# Nanobody mutations at the Leucobacter tail terminator interface

The nanobody covered a stretch of β-strands on the Leucobacter tail terminator, along with an adjoining loop and the edge of a helix. This surface mixed small hydrophobic side chains with glycines, whose backbone is accessible, and had charged residues around its rim.

Target sequence: MEAYEFINVEHELIAVVKAQARVAASVKVDSDRHAEFVQVTRVGGTAGMVTDRPMVTFYAWGPTDRKAHDLAALVRRRVHSLSRLGEVPVYRVIEVGGLARAPDPVDGSPRYQFTVELRLRGMQAT

Starting nanobody: QVQLQESGGGLVQPGGSLRLSCAASGSLTDSYSVGWYRQAPGKQREPVAISLADGTLLYAEPVKGRFTISRDNAQNKVYLQMNSLKPEDTAVYYCWLFDKDTRQESWGQGTQVTVSS

Folding the sequences together gives this model.
Amino acid sequence: MEAYEFINVEHELIAVVKAQARVAASVKVDSDRHAEFVQVTRVGGTAGMVTDRPMVTFYAWGPTDRKAHDLAALVRRRVHSLSRLGEVPVYRVIEVGGLARAPDPVDGSPRYQFTVELRLRGMQAT
Amino acid sequence: QVQLQESGGGLVQPGGSLRLSCAASGSLTDSYSVGWYRQAPGKQREPVAISLADGTLLYAEPVKGRFTISRDNAQNKVYLQMNSLKPEDTAVYYCWLFDKDTRQESWGQGTQVTVSS
Repeated sequence: MEAYEFINVEHELIAVVKAQARVAASVKVDSDRHAEFVQVTRVGGTAGMVTDRPMVTFYAWGPTDRKAHDLAALVRRRVHSLSRLGEVPVYRVIEVGGLARAPDPVDGSPRYQFTVELRLRGMQAT
Repeated sequence: QVQLQESGGGLVQPGGSLRLSCAASGSLTDSYSVGWYRQAPGKQREPVAISLADGTLLYAEPVKGRFTISRDNAQNKVYLQMNSLKPEDTAVYYCWLFDKDTRQESWGQGTQVTVSS
């Protein structure tokens, strides 16, 4: 039986955000983050035999609620348009939770979020 | 690892309500996301309502405003209150848990919900 590997979905999605929205992005949030910033966090899903279905939350900060909203909306549109993530085909994007205001619990900073589940093909291990 | 057991499914008329319950075999911790998926006949299993580890509640658009997820970590229970049920809500409902630290999932066996006049 051939072994299958997960791509690093968070790293690939960070690359999408940086390219498409031209803002800083990472899996972790440091105290010196940029005012416009996207956190990408895998919150669910494990690979099946030949497919992977990560559930991923995107958090978008901005200096105002409107800017945070617009950043989240842009990222959401680009994620829903994905046909590939890195070298892996995206079969489907399912919205688990739509765009919603979610102020940063630490300091109340303007932030919006959305959550998707991606349906991906698993990569064959070498 | 964590075993999940659903209850509360059944047959209900349109407009009715049901409350699904899910018992977890281990302690629910703040590292777990929990929730409910459903699978309608001929369709893929899809997320319905999710309680993320940080307490964020997520709802699929067709159920928003009608369904409410809650969790009771002290009793190791997850609930789905389903109001204003419609025939399109007919599906097998599965309890789901994800441990973000180990990246492992657990699924219940499912409970049937049928909404029919």

All structures and binding effects were predictions from evaluating modelled interfaces, and none was measured. Each design was made from, and compared with, the best one so far, called the template. Nanobody numbering is sequential, and mutations always refer to this binder.

## D54M + W96L

In CDR2, Asp54 hydrogen-bonded to target Tyr59, while Trp96 in CDR3 lay against target Gly44 and Met55. The design underperformed badly in silico and could not be placed reliably on the target. Methionine cannot reproduce a carboxylate's hydrogen bonding and leucine covers less surface than tryptophan, so either change may have been responsible.

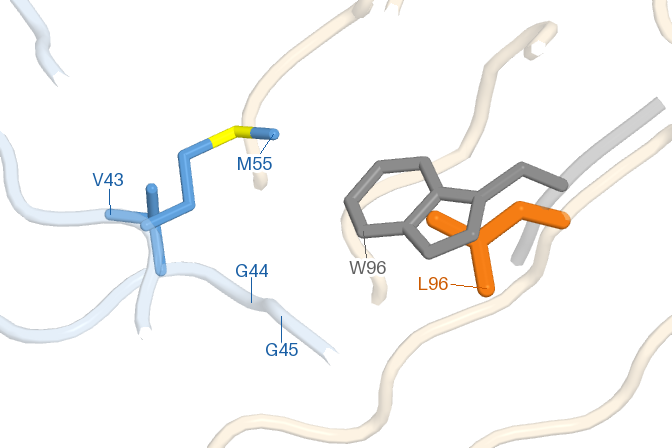
W96L beside target Val43, Gly44, Gly45 and Met55, with the old side chain gray, the new one orange and target residues blue. Dashes in these pictures mark polar contacts in a single prediction; the text counts only contacts that most of the models share.

## T56L + L58N

Both positions are in CDR2, where Thr56 grazed target Gln113 and Leu58 rested on target Val96, Gly97 and Thr115. The design ranked level with the template, which was kept. Leu56 met target Tyr59, Ala102 and Gln113. Asn58 stayed on Val96 and Gly97 and hydrogen-bonded to Gln113 and Thr115, while binder Ala60 formed a backbone hydrogen bond with Val96. These gains may have offset the cost of burying a polar amide.

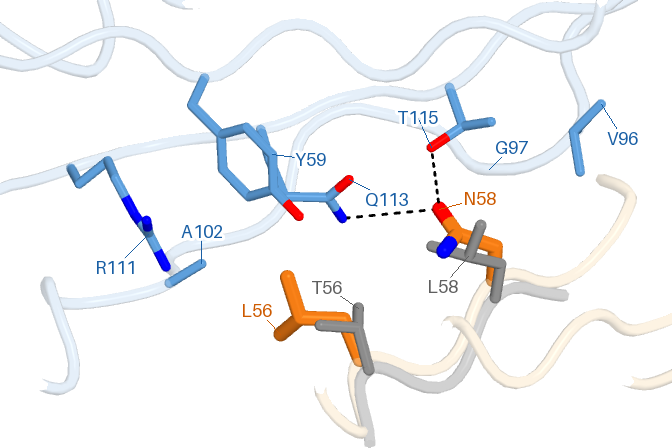
T56L and L58N with target Tyr59, Val96, Gln113 and Thr115.

## Y59L + E105S

The binder's own Tyr59, in CDR2, only brushed target Val96. Glu105 in CDR3 lay along target Gly45 and Thr46, hydrogen-bonding to the latter and forming a salt bridge with Arg53. The pair ranked lower. Leu59 remained marginal, and Ser105 made only a hydrogen bond to the Gly45 backbone. Losing the Arg53 salt bridge, and another between binder Glu46 and target Arg92, plausibly contributed.

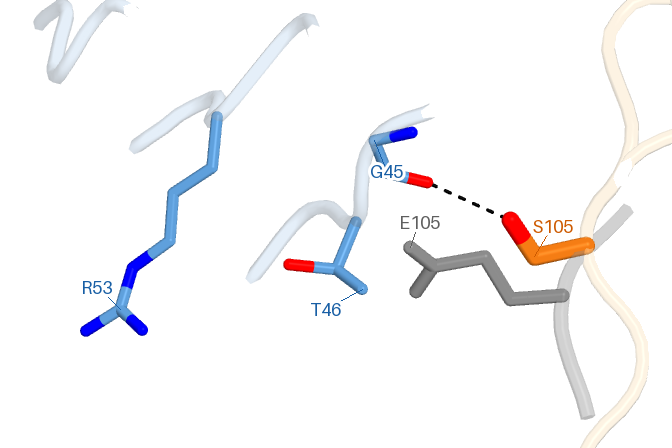
E105S near target Gly45, Thr46 and Arg53.

## S33W + L58H

Ser33 in CDR1 sat at the edge of target Val43, and Leu58 covered the target's Val96 patch. This design fell far down the ranking, with no dependable binding pose. Tryptophan may have been too large for the space by Val43, or histidine's ring may have fitted the patch poorly.

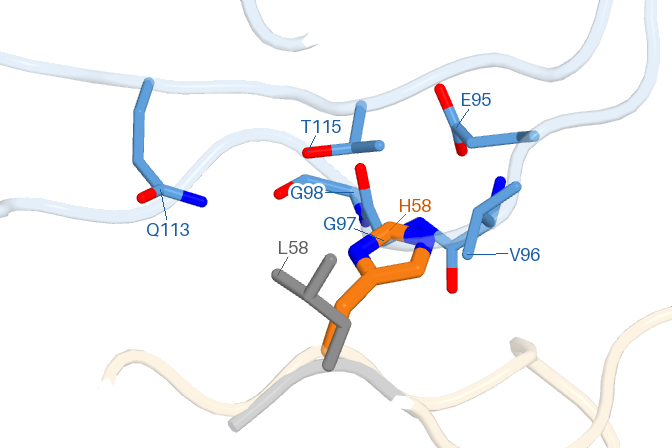
L58H laid onto the earlier design's pose, with target Val96, Gly97 and Thr115.

## I50W + T56N

Ile50 in CDR2 leaned on target Met55, and Thr56 had little contact with target Gln113. The result ranked much lower, and its position on the target was uncertain. Crowding of Met55 by the bulky indole was one possible cause, though the effect of Asn56 could not be separated.

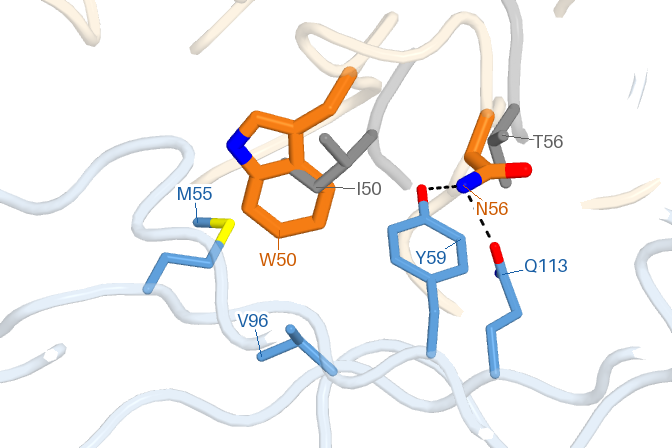
I50W and T56N among target Met55, Tyr59, Val96 and Gln113.

## K100Q + Q104K

In CDR3, Lys100 had no persistent partner and Gln104 just reached target Thr46. The design outperformed the template in silico and replaced it. Gln100 settled against target Val43 and hydrogen-bonded to its backbone, whereas Lys104 made no lasting contact and binder Glu105 lost its hydrogen bond to Thr46. A neutral amide may have suited the neighbourhood of target Arg42 better than a positive charge, although neither mutation was tried alone.

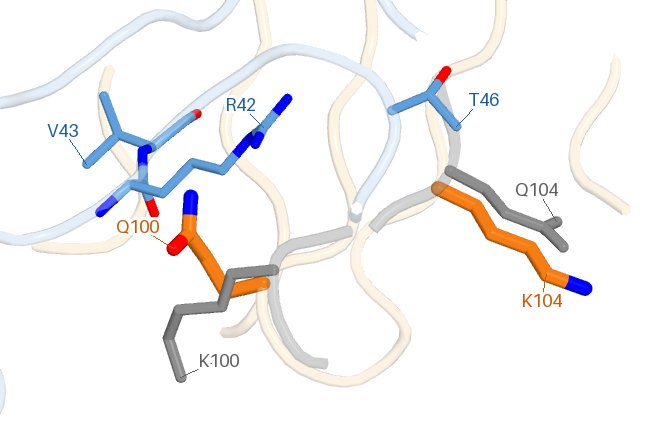
K100Q and Q104K near target Arg42, Val43 and Thr46.

## F98T + R103S

Phe98 in CDR3 spanned target Val43, Gly44 and Gly45, and nearby Arg103 formed a salt bridge with target Glu10. With both shortened, the design ranked far lower and yielded no trustworthy pose. Glycines offer a flat surface that a ring can cover, and threonine probably left it bare while serine gave up the charge pair.

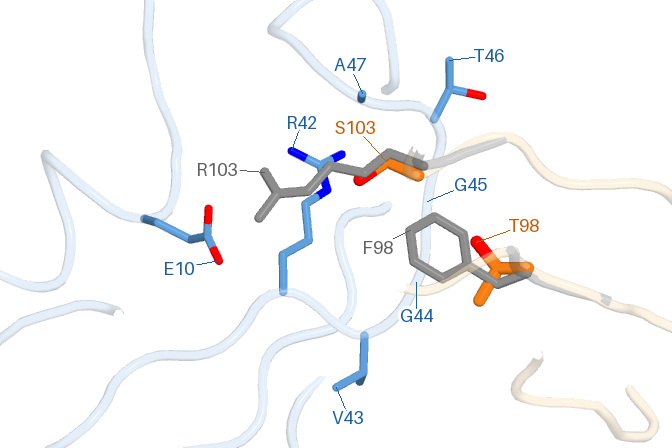
F98T and R103S laid onto the earlier design's pose, with target Glu10 and Arg42 through Ala47.

## F98W + R103Y

Here aromatic residues replaced both Phe98, over the target's glycines, and Arg103, the partner of target Glu10. This combination ranked higher and became the template. Trp98 extended across target Arg42 to Gly45 and hydrogen-bonded to the Gly45 backbone, while Tyr103 lay against target Arg42 and Ala47. Broader coverage, and removal of a positive charge near Arg42, apparently outweighed losing the salt bridge and the backbone hydrogen bond from binder Gln100.

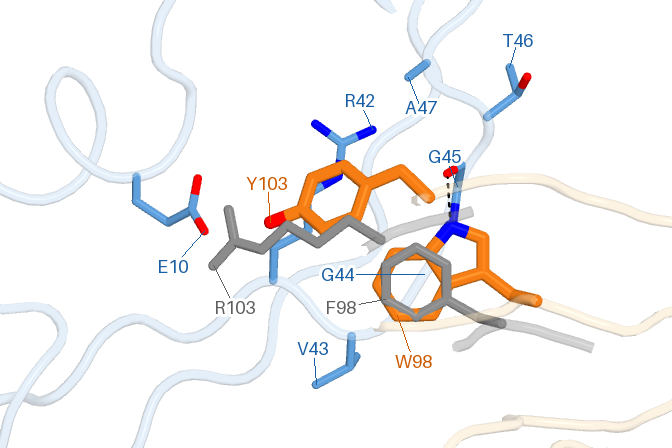
F98W and R103Y with target Glu10, Arg42, Gly45 and Ala47.

## I50V + D54E

Ile50 contacted target Met55, while Asp54 by now only skimmed target Tyr59. The ranking was essentially unchanged, so the template stayed. Val50 touched target Val96 instead of Met55, and the longer Glu54 hydrogen-bonded to Tyr59. Both mutations preserved the original chemistry, which may explain the tolerance.

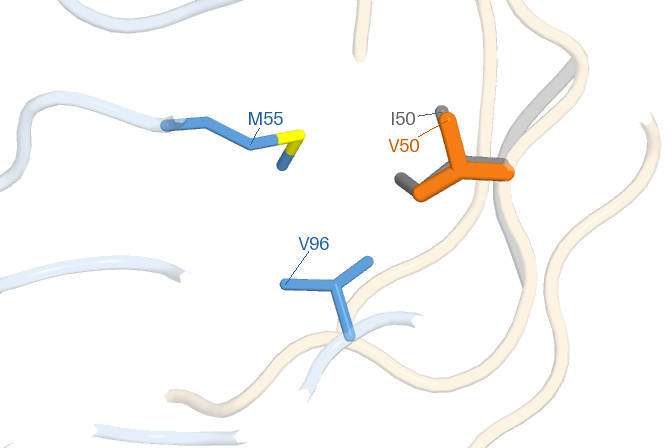
I50V with target Met55 and Val96.

## D54S + L58F

Asp54 lay at the fringe of target Tyr59, and Leu58 bridged target Val96, Gly97 and Thr115. In silico, the design underperformed by a wide margin. Ser54 stayed peripheral and Phe58 retained only Val96. In CDR3, Trp96 lost target Gly44 and Trp98 lost its hydrogen bond to Gly45, although binder Gln100 and Glu105 gained bonds to the target backbone. The rigid phenyl ring may have shifted the binder's seating.

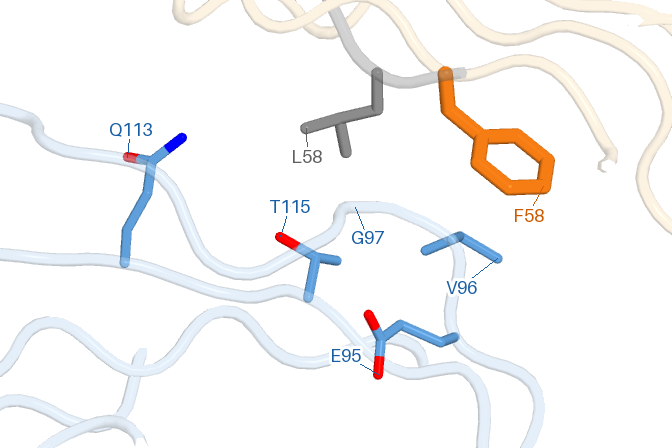
L58F beside target Val96, Gly97 and Thr115.

## L52F + Y103E

Leu52 in CDR2 pressed on target Val43, and Tyr103 on target Arg42 and Ala47. The design ranked far below the template, without a credible pose. Glutamate might have paired with Arg42, but it also removed a ring and put negative charge near target Glu10. Phe52 may have added strain.

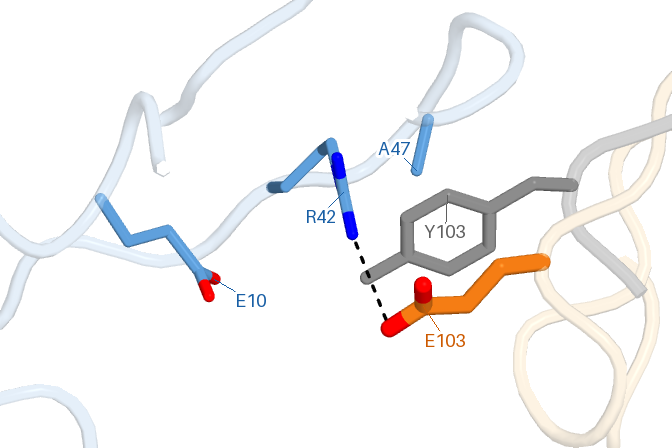
Y103E near target Glu10, Arg42 and Ala47.

## S33N + L58I

Ser33 scarcely reached target Val43, while Leu58 sat on target Val96, Gly97 and Thr115. The pair outperformed the template in silico and was carried forward. Asn33 hydrogen-bonded to the Val43 backbone, Ile58 kept Val96 and Thr115, and binder Thr56 gained packing and a hydrogen bond with target Tyr59. In the framework, Tyr37 and Gln44 lost hydrogen bonds to target Glu117 and Arg119. Asparagine's extra reach and isoleucine's different branching may both have improved the fit.

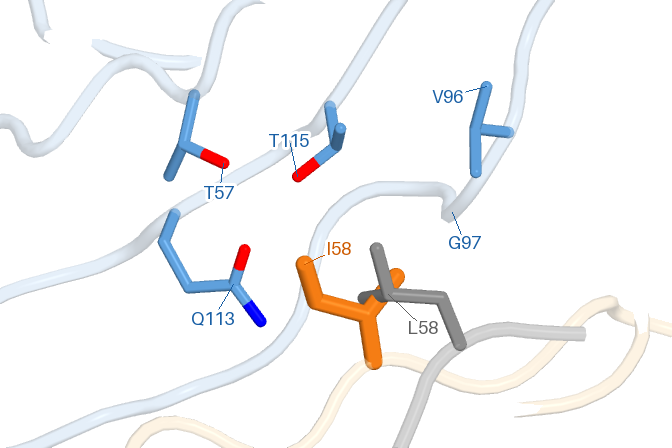
L58I with target Thr57, Val96, Gly97 and Thr115.

## W98I + Y103E

Trp98 covered target Arg42 through Gly45, with a hydrogen bond to the Gly45 backbone, and Tyr103 flanked Arg42. A steep drop in rank followed, and no pose was convincing. Isoleucine has neither the flat face nor the hydrogen-bond donor of an indole, and the acid at 103 may have compounded the loss.

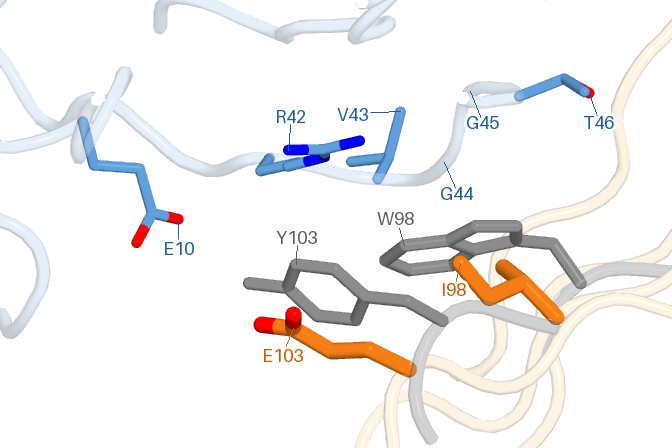
W98I and Y103E with target Glu10 and Arg42 through Thr46.

## L57V + Y103D

Leu57 in CDR2 made only glancing contact with target Gln113, and Tyr103 rested on target Arg42. This design underperformed heavily in silico. Val57 remained marginal, Asp103 found no stable partner, and binder Thr56 lost its packing against target Tyr59. Every design with an acid at 103 had ranked far lower, suggesting that nearby Arg42 did not compensate for the missing ring or for repulsion from target Glu10.

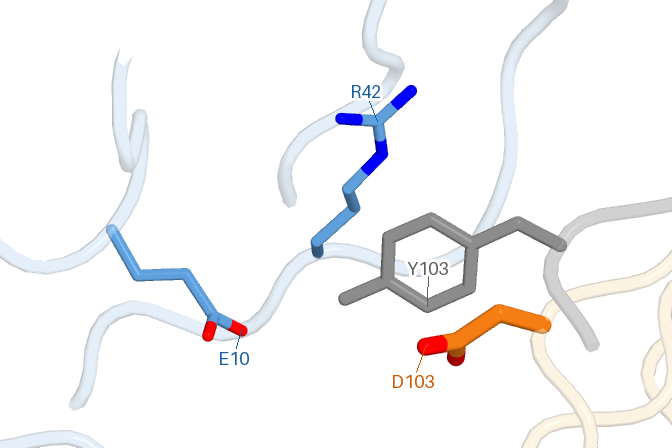
Y103D near target Glu10 and Arg42.

## I50F + L52F

Ile50 and Leu52 formed a hydrophobic pair against target Met55 and Val43, respectively. The double phenylalanine design ranked lower. Each ring kept the original partner, with Phe50 adding target Val96 and Phe52 adding Met55, but binder Thr56 no longer lay against target Tyr59. The extra bulk may have propped CDR2 away from the strands.

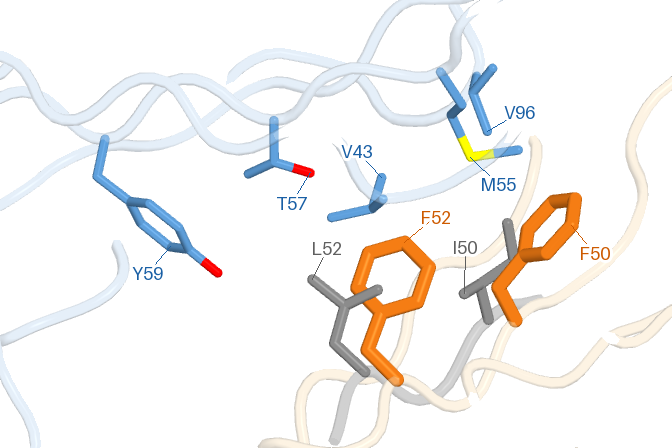
I50F and L52F over target Val43, Met55, Tyr59 and Val96.

## Y59R + Y103G

Binder Tyr59 lightly touched target Val96 and Gly97, while Tyr103 lay on target Arg42. The template outperformed this design in silico. Arg59 was as peripheral as the tyrosine, and Gly103 only grazed target Gly45 and Thr46. Loss of the ring against Arg42 was a likely cost, and glycine may also have loosened CDR3.

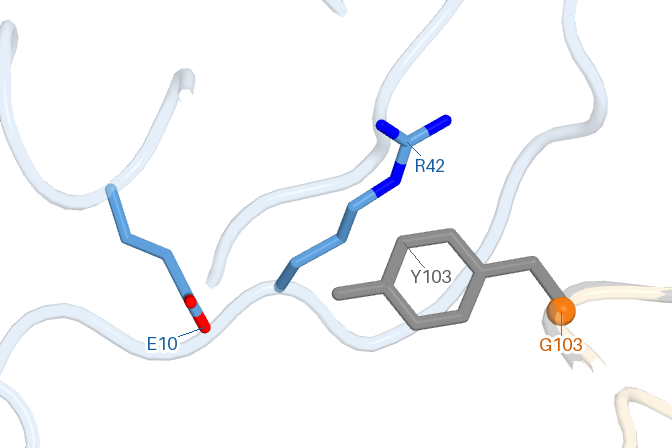
Y103G with target Glu10 and Arg42.

## L52F + I58N

Leu52 contacted target Val43, and Ile58 contacted target Val96 and Thr115. Together the mutations ranked much lower. Phe52 added target Met55, and Asn58 lay on Val96 and Gly97 with a hydrogen bond to Thr115. Binder Thr56 lost its hold on target Tyr59, while the framework bonds to target Glu117 and Arg119 returned. Asn58 had been tolerated alongside Leu56, whereas Phe52 appeared only in lower-ranked designs, which cast suspicion on the ring without isolating it.

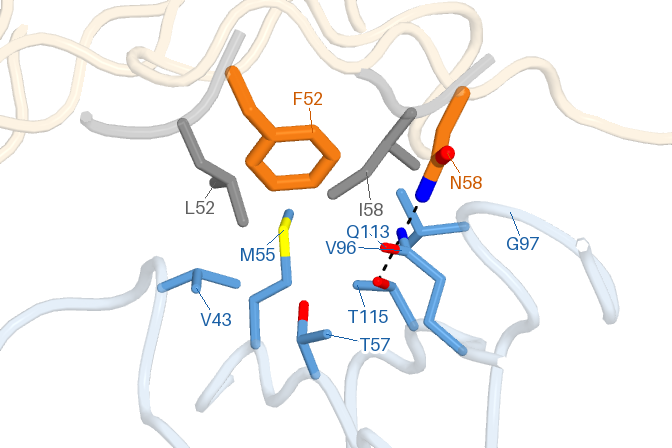
L52F and I58N with target Val43, Met55, Val96 and Thr115.

## L52M + W98L

Leu52 and Trp98 both touched target Val43, with the tryptophan continuing over Gly44 and Gly45. The design underperformed sharply in silico and lacked a reliable pose. As with threonine and isoleucine, leucine at 98 probably could not replace an aromatic face, though Met52 may have contributed.

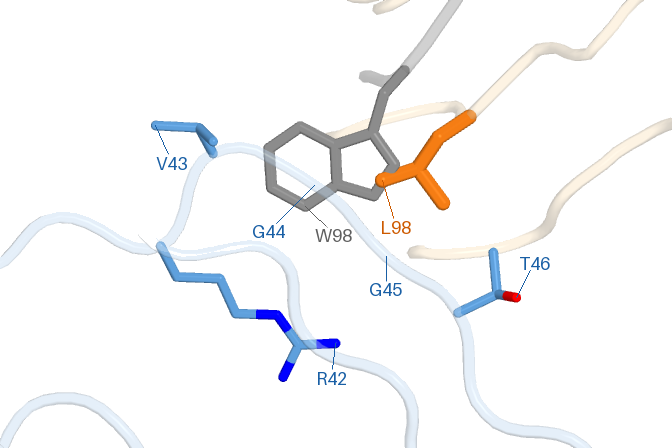
W98L beside target Arg42 through Thr46.

## The resulting nanobody

The best design carried S33N + L58I + F98W + K100Q + R103Y + Q104K. It ranked far higher than the starting nanobody, and its interface was predicted with confidence.

Final sequence: QVQLQESGGGLVQPGGSLRLSCAASGSLTDSYNVGWYRQAPGKQREPVAISLADGTLIYAEPVKGRFTISRDNAQNKVYLQMNSLKPEDTAVYYCWLWDQDTYKESWGQGTQVTVSS

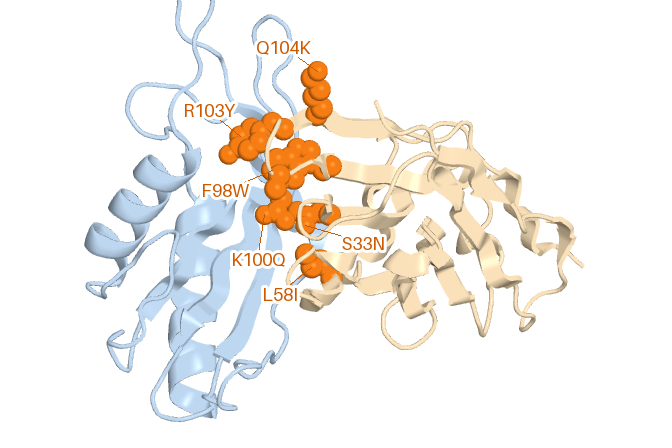
The whole final complex, with the target pale blue, the binder pale orange and side chains that differ from the start as orange spheres.

## What the predictions favored

The predictions favored aromatic cover over target Arg42 to Gly45. Binder Trp98 spanned this stretch and bonded to its backbone, with Trp96 on Gly44 and Tyr103 on Arg42. At the edges, the small amide of binder Asn33 reached the Val43 backbone and Glu105 lay against target Thr46.

The neighbouring strands appeared to suit medium aliphatic side chains: binder Ile50 on target Met55, Leu52 on Val43, and Ile58 on Val96 and Thr115. Target Tyr59 took hydrogen bonds from binder Asp54 and Thr56, and glutamate was tolerated at 54.

Because mutations came in pairs, individual effects remained inferences. The predictions argued against non-aromatic residues at binder positions 96 and 98, acids or very small residues at 103, and bulky rings at 33, 50, 52 and 58.